Side-chain changes in a nanobody against an SMI1/KNR4 family protein from Gemmata

The binder covers a largely helical surface of the target, a Gemmata SMI1/KNR4 family protein, where acidic side chains lie among small polar and hydrophobic ones. All structures and binding effects described here are computed, and none has been measured.

Target sequence: MRDIFGNPFRPVVLNPAWRTSDALALARGIYDEGAFDRLPILADALQDAGCDSDDILNHCRGPGPHVRGCWVVDLVLGK

Starting nanobody: QVQLQESGGGLVQPGGSLRLSCAASGDTSGIRNKGWYRQSPGKQRELVATIFSRGATYHVYSVKGRFTISRENAKNAWYLQMNSLKPEDTGVYYCHANLRGYEESWGQGTQVTVSS

Predicted starting complex, target first:
């Protein structure tokens, strides 16, 4: 099941500047390890990168379950 | 311009401890998150730990419970306490900072060698 809660049908463009070394490494780690309970930490990484998207930040900090196919993780990784 | 300088690396036996320090100088007002990366022989540079502006920390699974990142904002410094060191922790450790989004700064690296 893909994690589509939050923004399955709204176009959200990830600013390339938000794809910092830390955000990429954290998103890759979450994806590879299936550690989607770490999404609130990814929100902190994106916010530090300058992300002000309520859709992205609220999704990451919102209630679960977060699973593989998360649209925020897919956006950060360029999927 | 921000300059980062690491210290505290060295040779240590398995099970030992080291404390790495990073001192930032220059125009440090834009520093957001602060972190540590490492590069082991024959591998790509990888994230070890980060502390974010809001105070949350992230440690990769391989070091969780053994390494602790901390910071002293008044000194523009952050640290990596490394306990229970293993030979696989051997590598060059780099301090890292993100500045106002996508700009970043790296230290030159400090060698950590865990060997009997």
């Amino acid at each position: 099941m893909r994690d589509i809660f939050g923004n399955p049908f709204r176009p959200v463009v990830l600013n390339p500047a938000w794809r910092t070394s830390d955000a990429l490494a954290l998103a890759r780690g979450i994806y590879d390890e299936g550690a989607f309970d770490r999404l609130p930490i990814l929100a902190d990484a994106l916010q530090d990168a300058g992300c002000d998207s309520d859709d992205i930040l609220n999704h990451c900090r919102g209630p679960g379950p977060h699973v593989r196919g998360c649209w925020v993780v897919d956006l950060v990784l360029g999927k | 311009q921000v300059q980062l300088q690491e210290s505290g690396g060295g040779l240590v036996q398995p099970g030992g401890s080291l404390r790495l320090s990073c001192a930032a100088s220059g125009d440090t007002s834009g520093i957001r998150n602060k972190g540590w990366y490492r590069q082991s022989p024959g591998k790509q540079r990888e994230l070890v730990a980060t502390i974010f502006s809001r105070g949350a920390t992230y440690h990769v699974y391989s070091v969780k419970g053994r390494f602790t990142i901390s910071r002293e904002n008044a000194k523009n410094a952050w640290y990596l306490q490394m306990n229970s060191l293993k030979p696989e922790d051997t590598g060059v450790y780099y301090c890292h900072a993100n500045l106002r989004g996508y700009e970043e700064s790296w230290g030159q690296g400090t060698q950590v060698t865990v060997s009997s």

Residues are numbered sequentially along each chain, without an antibody numbering scheme. All changes are in the binder, and the target's residues are marked as such. Each mutant is built on and compared with the reference, the best design up to that point.

Asn33Lys/Lys34Arg/Leu99Ile alters CDR1 and CDR3. Only Asn33 has steady contacts, hydrogen bonding to target Asp22 and resting against target Asp48. The mutant is predicted to bind more tightly and becomes the reference. In a shifted pose, Lys33 lies against both aspartates, forms a salt bridge with target Asp22 and hydrogen bonds to target Thr20, while Arg34 and Ile99 make no steady contact. A positive charge between two carboxylates plausibly helps, although it is not tested alone.

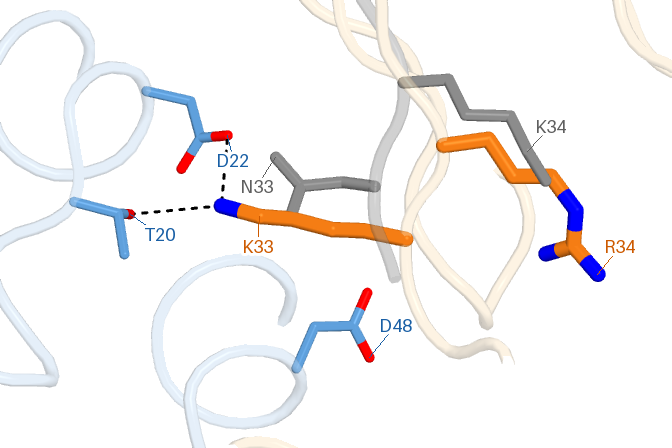
Asn33Lys/Lys34Arg near target Thr20, Asp22 and Asp48, with old side chains in gray, new ones in orange and target residues in blue. The close-ups each come from a single predicted structure, whose polar contacts are dashed; the text goes by what most predictions agree on, which may be fewer bonds.

Lys33Arg/Thr57Glu replaces that lysine and a CDR2 threonine that grazes target Ile41. Predicted binding is far weaker, with no reliable pose. The bulkier arginine may fit poorly between the aspartates, or the glutamate may be unwelcome on an acidic surface.

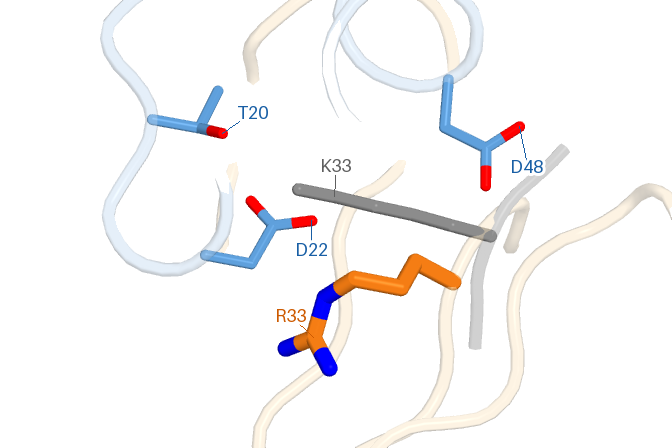
Lys33Arg with target Thr20, Asp22 and Asp48.

In Arg32His/Ala56Pro, the outgoing CDR1 arginine hydrogen bonds to the backbone of target Gln47 and leans on target Asp48, and the CDR2 alanine touches target Ile41. This mutant is expected to bind much more weakly, and its placement is uncertain. Histidine lacks arginine's reach and dependable charge, while proline could distort CDR2.

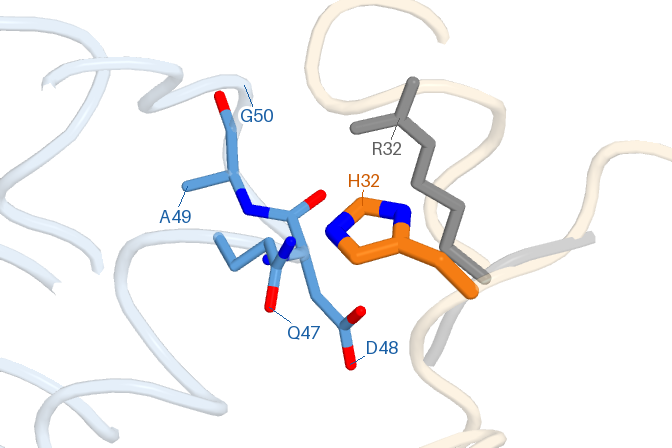
Arg32His overlaid on the reference pose, near target Gln47 and Asp48.

Arg32Tyr/Thr50Lys changes the same arginine together with Thr50, which hydrogen bonds to target Asp22 from CDR2. Modelled binding drops sharply, and no dependable complex emerges. Losing Arg32 may be costly, or a long side chain at 50 may crowd the space near Lys33.

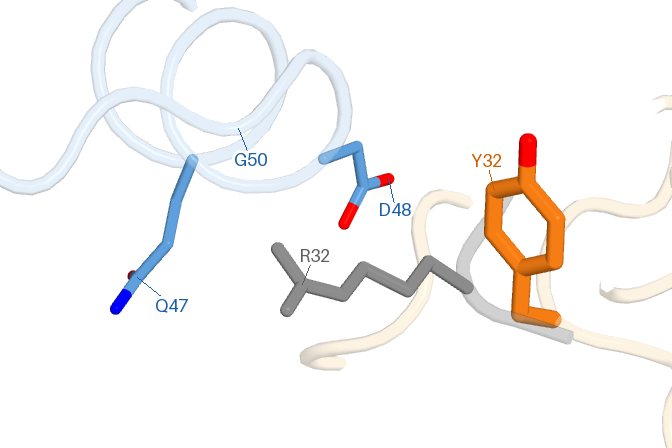
Arg32Tyr beside target Gln47, Asp48 and Gly50.

Ala56Ser/Asn98Gln exchanges the alanine on target Ile41 and a CDR3 asparagine that only brushes target Asp48. The pair is predicted to bind more tightly and is carried forward. Ser56 keeps the isoleucine contact and adds a hydrogen bond to target Asp44, while Gln98 remains marginal in this model. A small hydroxyl donor beside a carboxylate is the likelier source of the gain.

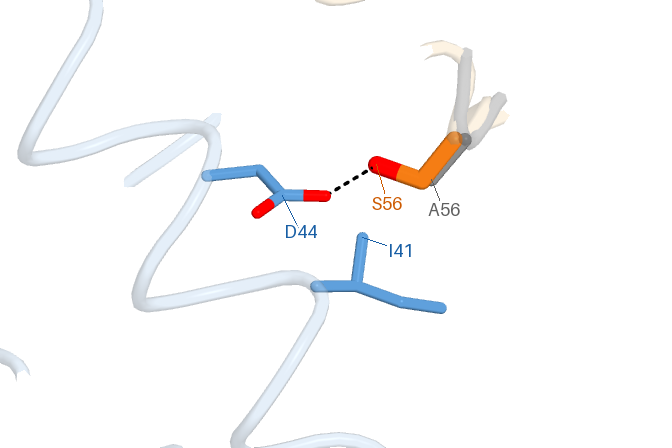
Ala56Ser with target Ile41 and Asp44.

Ser53Asn/Arg54Phe changes two CDR2 neighbors. Ser53 hydrogen bonds to target Asp48 through backbone and side chain, and Arg54 forms a salt bridge with target Asp44 while lying close to the like-charged target Arg61. Much weaker binding is predicted, without a trustworthy pose. Phenylalanine cannot replace the salt bridge, which may matter more than relieving the repulsion.

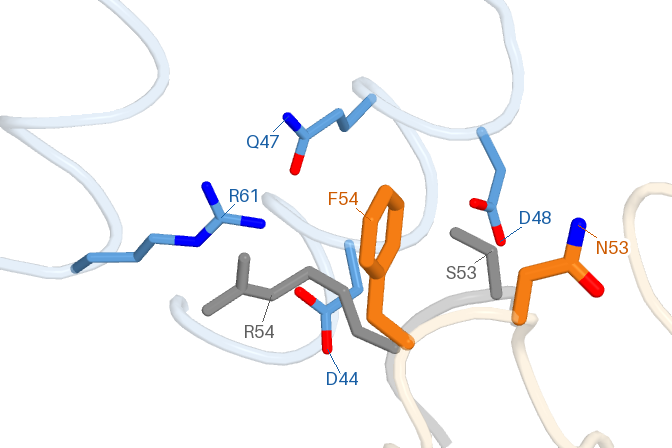
Ser53Asn/Arg54Phe among target Asp44, Asp48 and Arg61.

Tyr58Lys/Tyr102Phe replaces a CDR2 tyrosine lying on target Ala25 and Leu26 and a CDR3 tyrosine lying on target Ala17. The mutant is computed to bind far more weakly and finds no convincing position. Since Phe102 retains a ring, the stronger suspect is Lys58, which trades an aromatic face for a charge on a hydrophobic patch.

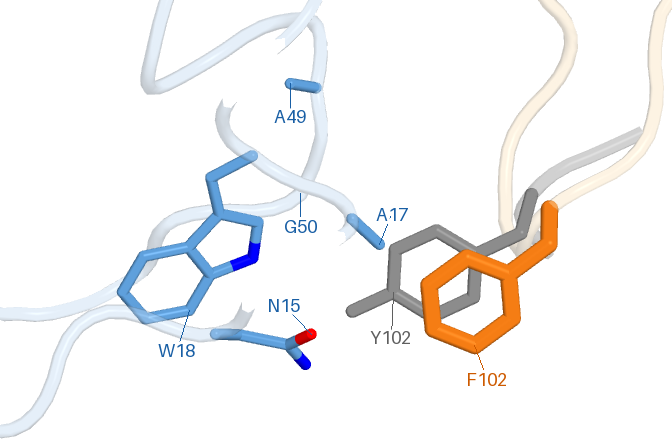
Tyr102Phe superimposed on the reference pose, near target Asn15, Ala17 and Trp18.

Thr50Gly/Ser53Leu removes two hydroxyls, which hydrogen bond to target Asp22 and Asp48, respectively. Tighter binding is predicted, and this mutant becomes the reference. Gly50 has no steady contact, and Leu53 keeps only the bond from its backbone to target Asp48. Framework Tyr37 gains hydrogen bonds to the backbone of target Ser21 and Asp22, so the smaller residue at 50 may let the surfaces settle together, though neither change is isolated.

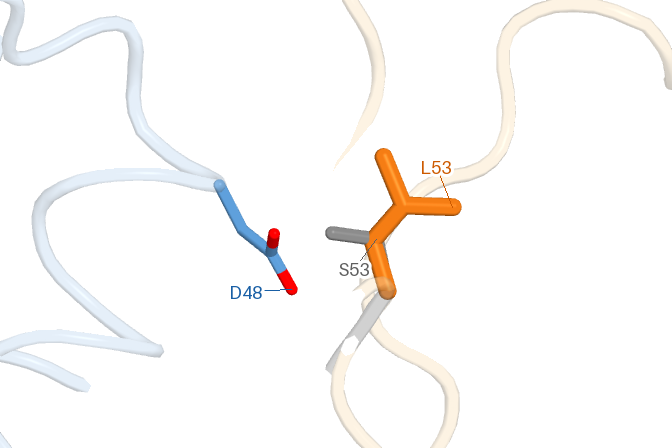
Ser53Leu next to target Asp48.

Phe52Val/Arg54Trp replaces the CDR2 ring that spans target Ile41, Asp44, Ala45 and Asp48, along with the arginine paired with target Asp44. The prediction is for much weaker binding, and the pose is unresolved. Valine probably covers too little of the helix, and tryptophan offers no charge to the aspartate.

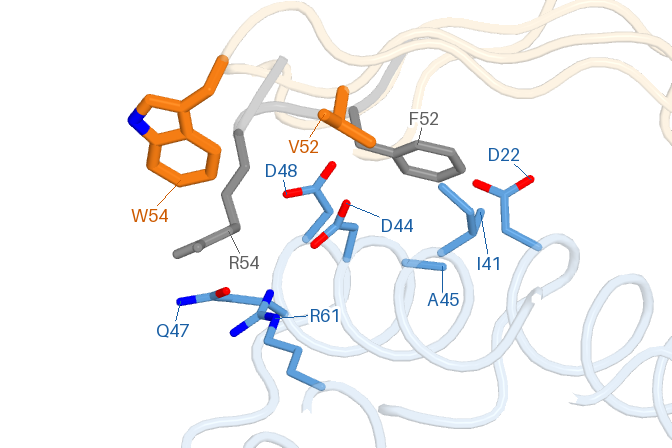
Phe52Val/Arg54Trp laid over the reference pose, with target Ile41, Asp44, Ala45, Asp48 and Arg61.

Leu53His/Ser56Asn/Gln98Tyr alters the residues bonded to target Asp48 and Asp44, plus Gln98, which now rests on target Thr20, Asp48 and Ala49. It is predicted to bind far more weakly. All three new residues keep their predecessors' contacts, and only the bond from Arg32 to the backbone of target Gln47 disappears. The contacts do not explain so large a loss.

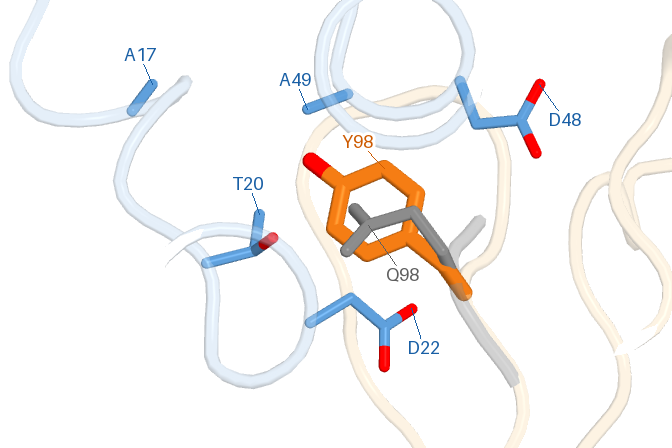
Gln98Tyr with target Thr20, Asp22, Asp48 and Ala49.

Leu53Pro/Tyr102Ser/Glu104Asp affects the backbone bond to target Asp48, the ring on target Ala17, and a CDR3 glutamate that touches target Thr20 and hydrogen bonds to both the backbone and side chain of target Ser21. Computed binding is much weaker. Pro53, with no amide hydrogen, merely touches target Asp48, Ser102 scarcely reaches the target, and Asp104 keeps only the side-chain bond. Arg32 gains a salt bridge with target Asp48 but loses its bonds to the target backbone. Several losses probably add up.

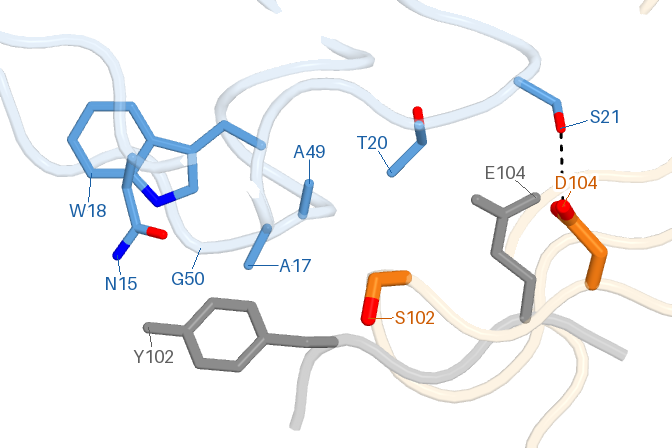
Tyr102Ser/Glu104Asp near target Ala17, Thr20 and Ser21.

Lys33Tyr/Ser56Tyr/Glu104Gln changes the partners of target Asp22, Asp44 and Ser21, respectively. The model predicts far weaker binding and cannot place the binder with confidence. Tyr33 forfeits the salt bridge, and Tyr56 may be too large for a site that accepts serine.

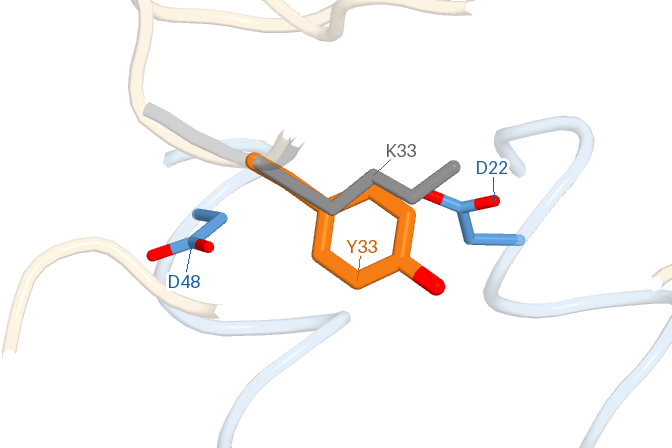
Lys33Tyr overlaid on the reference pose, by target Asp22 and Asp48.

Phe52Tyr/Glu104Gly adds a hydroxyl to the ring over target Ile41 and Ala45 and removes the side chain bonded to target Ser21. This mutant is expected to bind more weakly. Tyr52 hydrogen bonds to target Asp22 but leaves target Ile41, Gly104 has no steady contact, and Tyr37 loses its bonds to the target backbone. The new hydrogen bond apparently does not offset these losses.

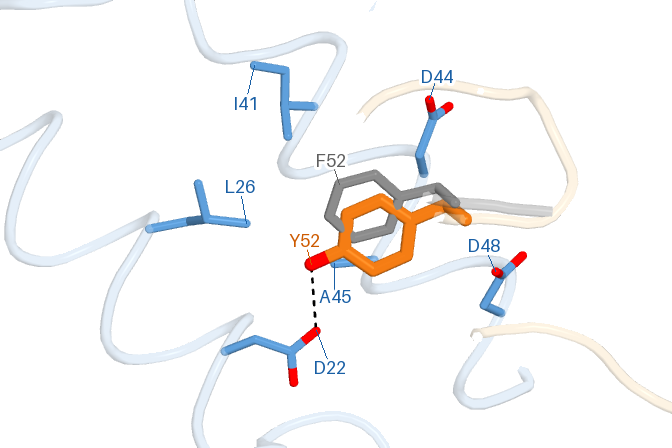
Phe52Tyr with target Asp22, Ile41, Asp44, Ala45 and Asp48.

Arg54Lys/Glu104Ser again changes the residues facing target Asp44 and Ser21. Weaker binding is predicted. Lys54 loses the salt bridge yet stays near target Arg61, and Ser104 makes no lasting contact. Either could account for the decline, and charge alone seems insufficient to preserve the pairing at 54.

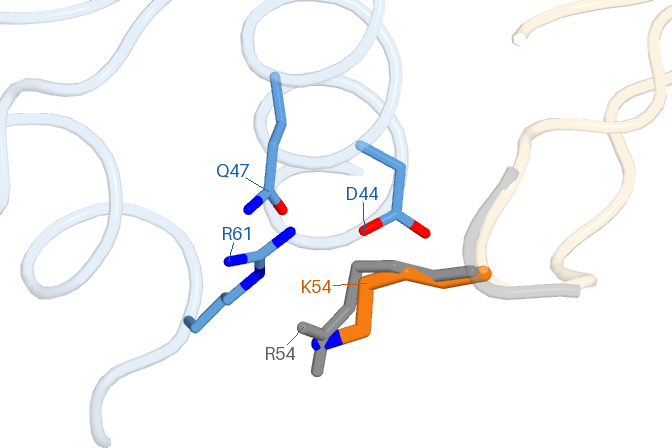
Arg54Lys beside target Asp44, Gln47 and Arg61.

Ser56Asp/Tyr58Asp/Gln98Ser replaces the donor to target Asp44, the ring now covering target Leu26, Arg38 and Ile41, and the glutamine on target Thr20, Asp48 and Ala49. The mutant is predicted to bind much more weakly. Neither aspartate holds a steady contact, although Ser98 hydrogen bonds to target Asp22. Repulsion between Asp56 and target Asp44, together with the uncovered hydrophobic patch, is a likely cause.

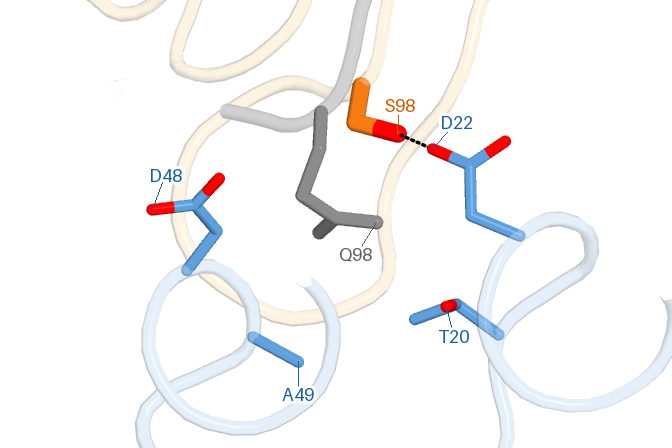
Gln98Ser with target Thr20, Asp22, Asp48 and Ala49.

Leu53Arg/Glu104Gln changes the residue whose backbone bonds to target Asp48 and the glutamate on target Thr20 and Ser21. Predicted binding is essentially unchanged, and the reference stays. Arg53 keeps the backbone bond, while Gln104 only skims target Ser21, which gains a hydrogen bond from Tyr37. The glutamate's bonds thus seem dispensable here, unless the arginine compensates for them.

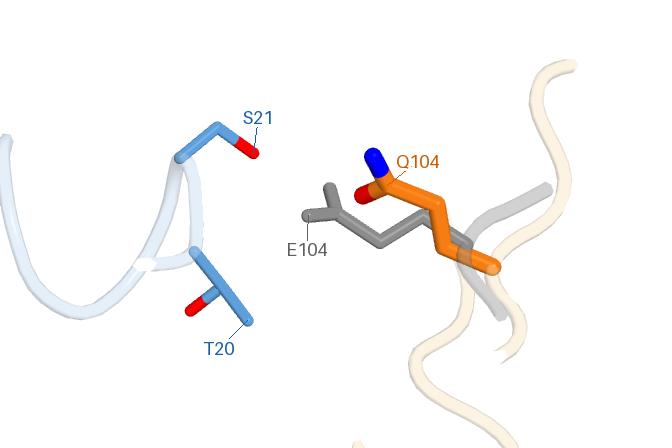
Leu53Arg/Glu104Gln at position 104, near target Thr20 and Ser21.

The best design overall carries Asn33Lys/Lys34Arg/Thr50Gly/Ser53Leu/Ala56Ser/Asn98Gln/Leu99Ile. It is predicted to bind far more tightly than the starting nanobody, with a confidently modelled interface.

Final nanobody: QVQLQESGGGLVQPGGSLRLSCAASGDTSGIRKRGWYRQSPGKQRELVAGIFLRGSTYHVYSVKGRFTISRENAKNAWYLQMNSLKPEDTGVYYCHAQIRGYEESWGQGTQVTVSS

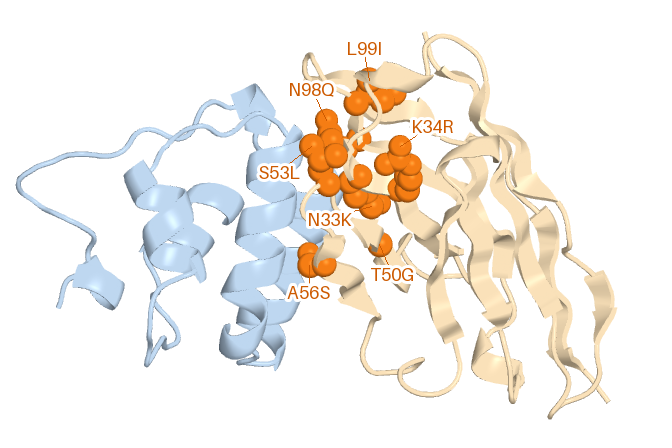
The whole final complex, with the target in pale blue, the binder in pale orange and side chains that differ from the start as orange spheres.

The predictions favor a binder that meets the target's three interface aspartates with positive charges and hydrogen-bond donors: Lys33 and Tyr37 at target Asp22, Arg54 and a small Ser56 at target Asp44, and Arg32 and the backbone amide of residue 53 at target Asp48. They also favor Phe52 and Tyr58 over the hydrophobic patch of target Leu26, Ile41 and Ala45, Tyr102 on target Ala17, and glycine at 50. Leucine or arginine can serve at 53, and glutamate or possibly glutamine at 104, near target Ser21. Changes to avoid are acidic residues at 56 to 58, proline in CDR2, loss of the rings at 52 and 58, and replacement of the basic residues at 32, 33 and 54, even by another base. Because every mutant combines changes, these preferences for single positions remain inferences.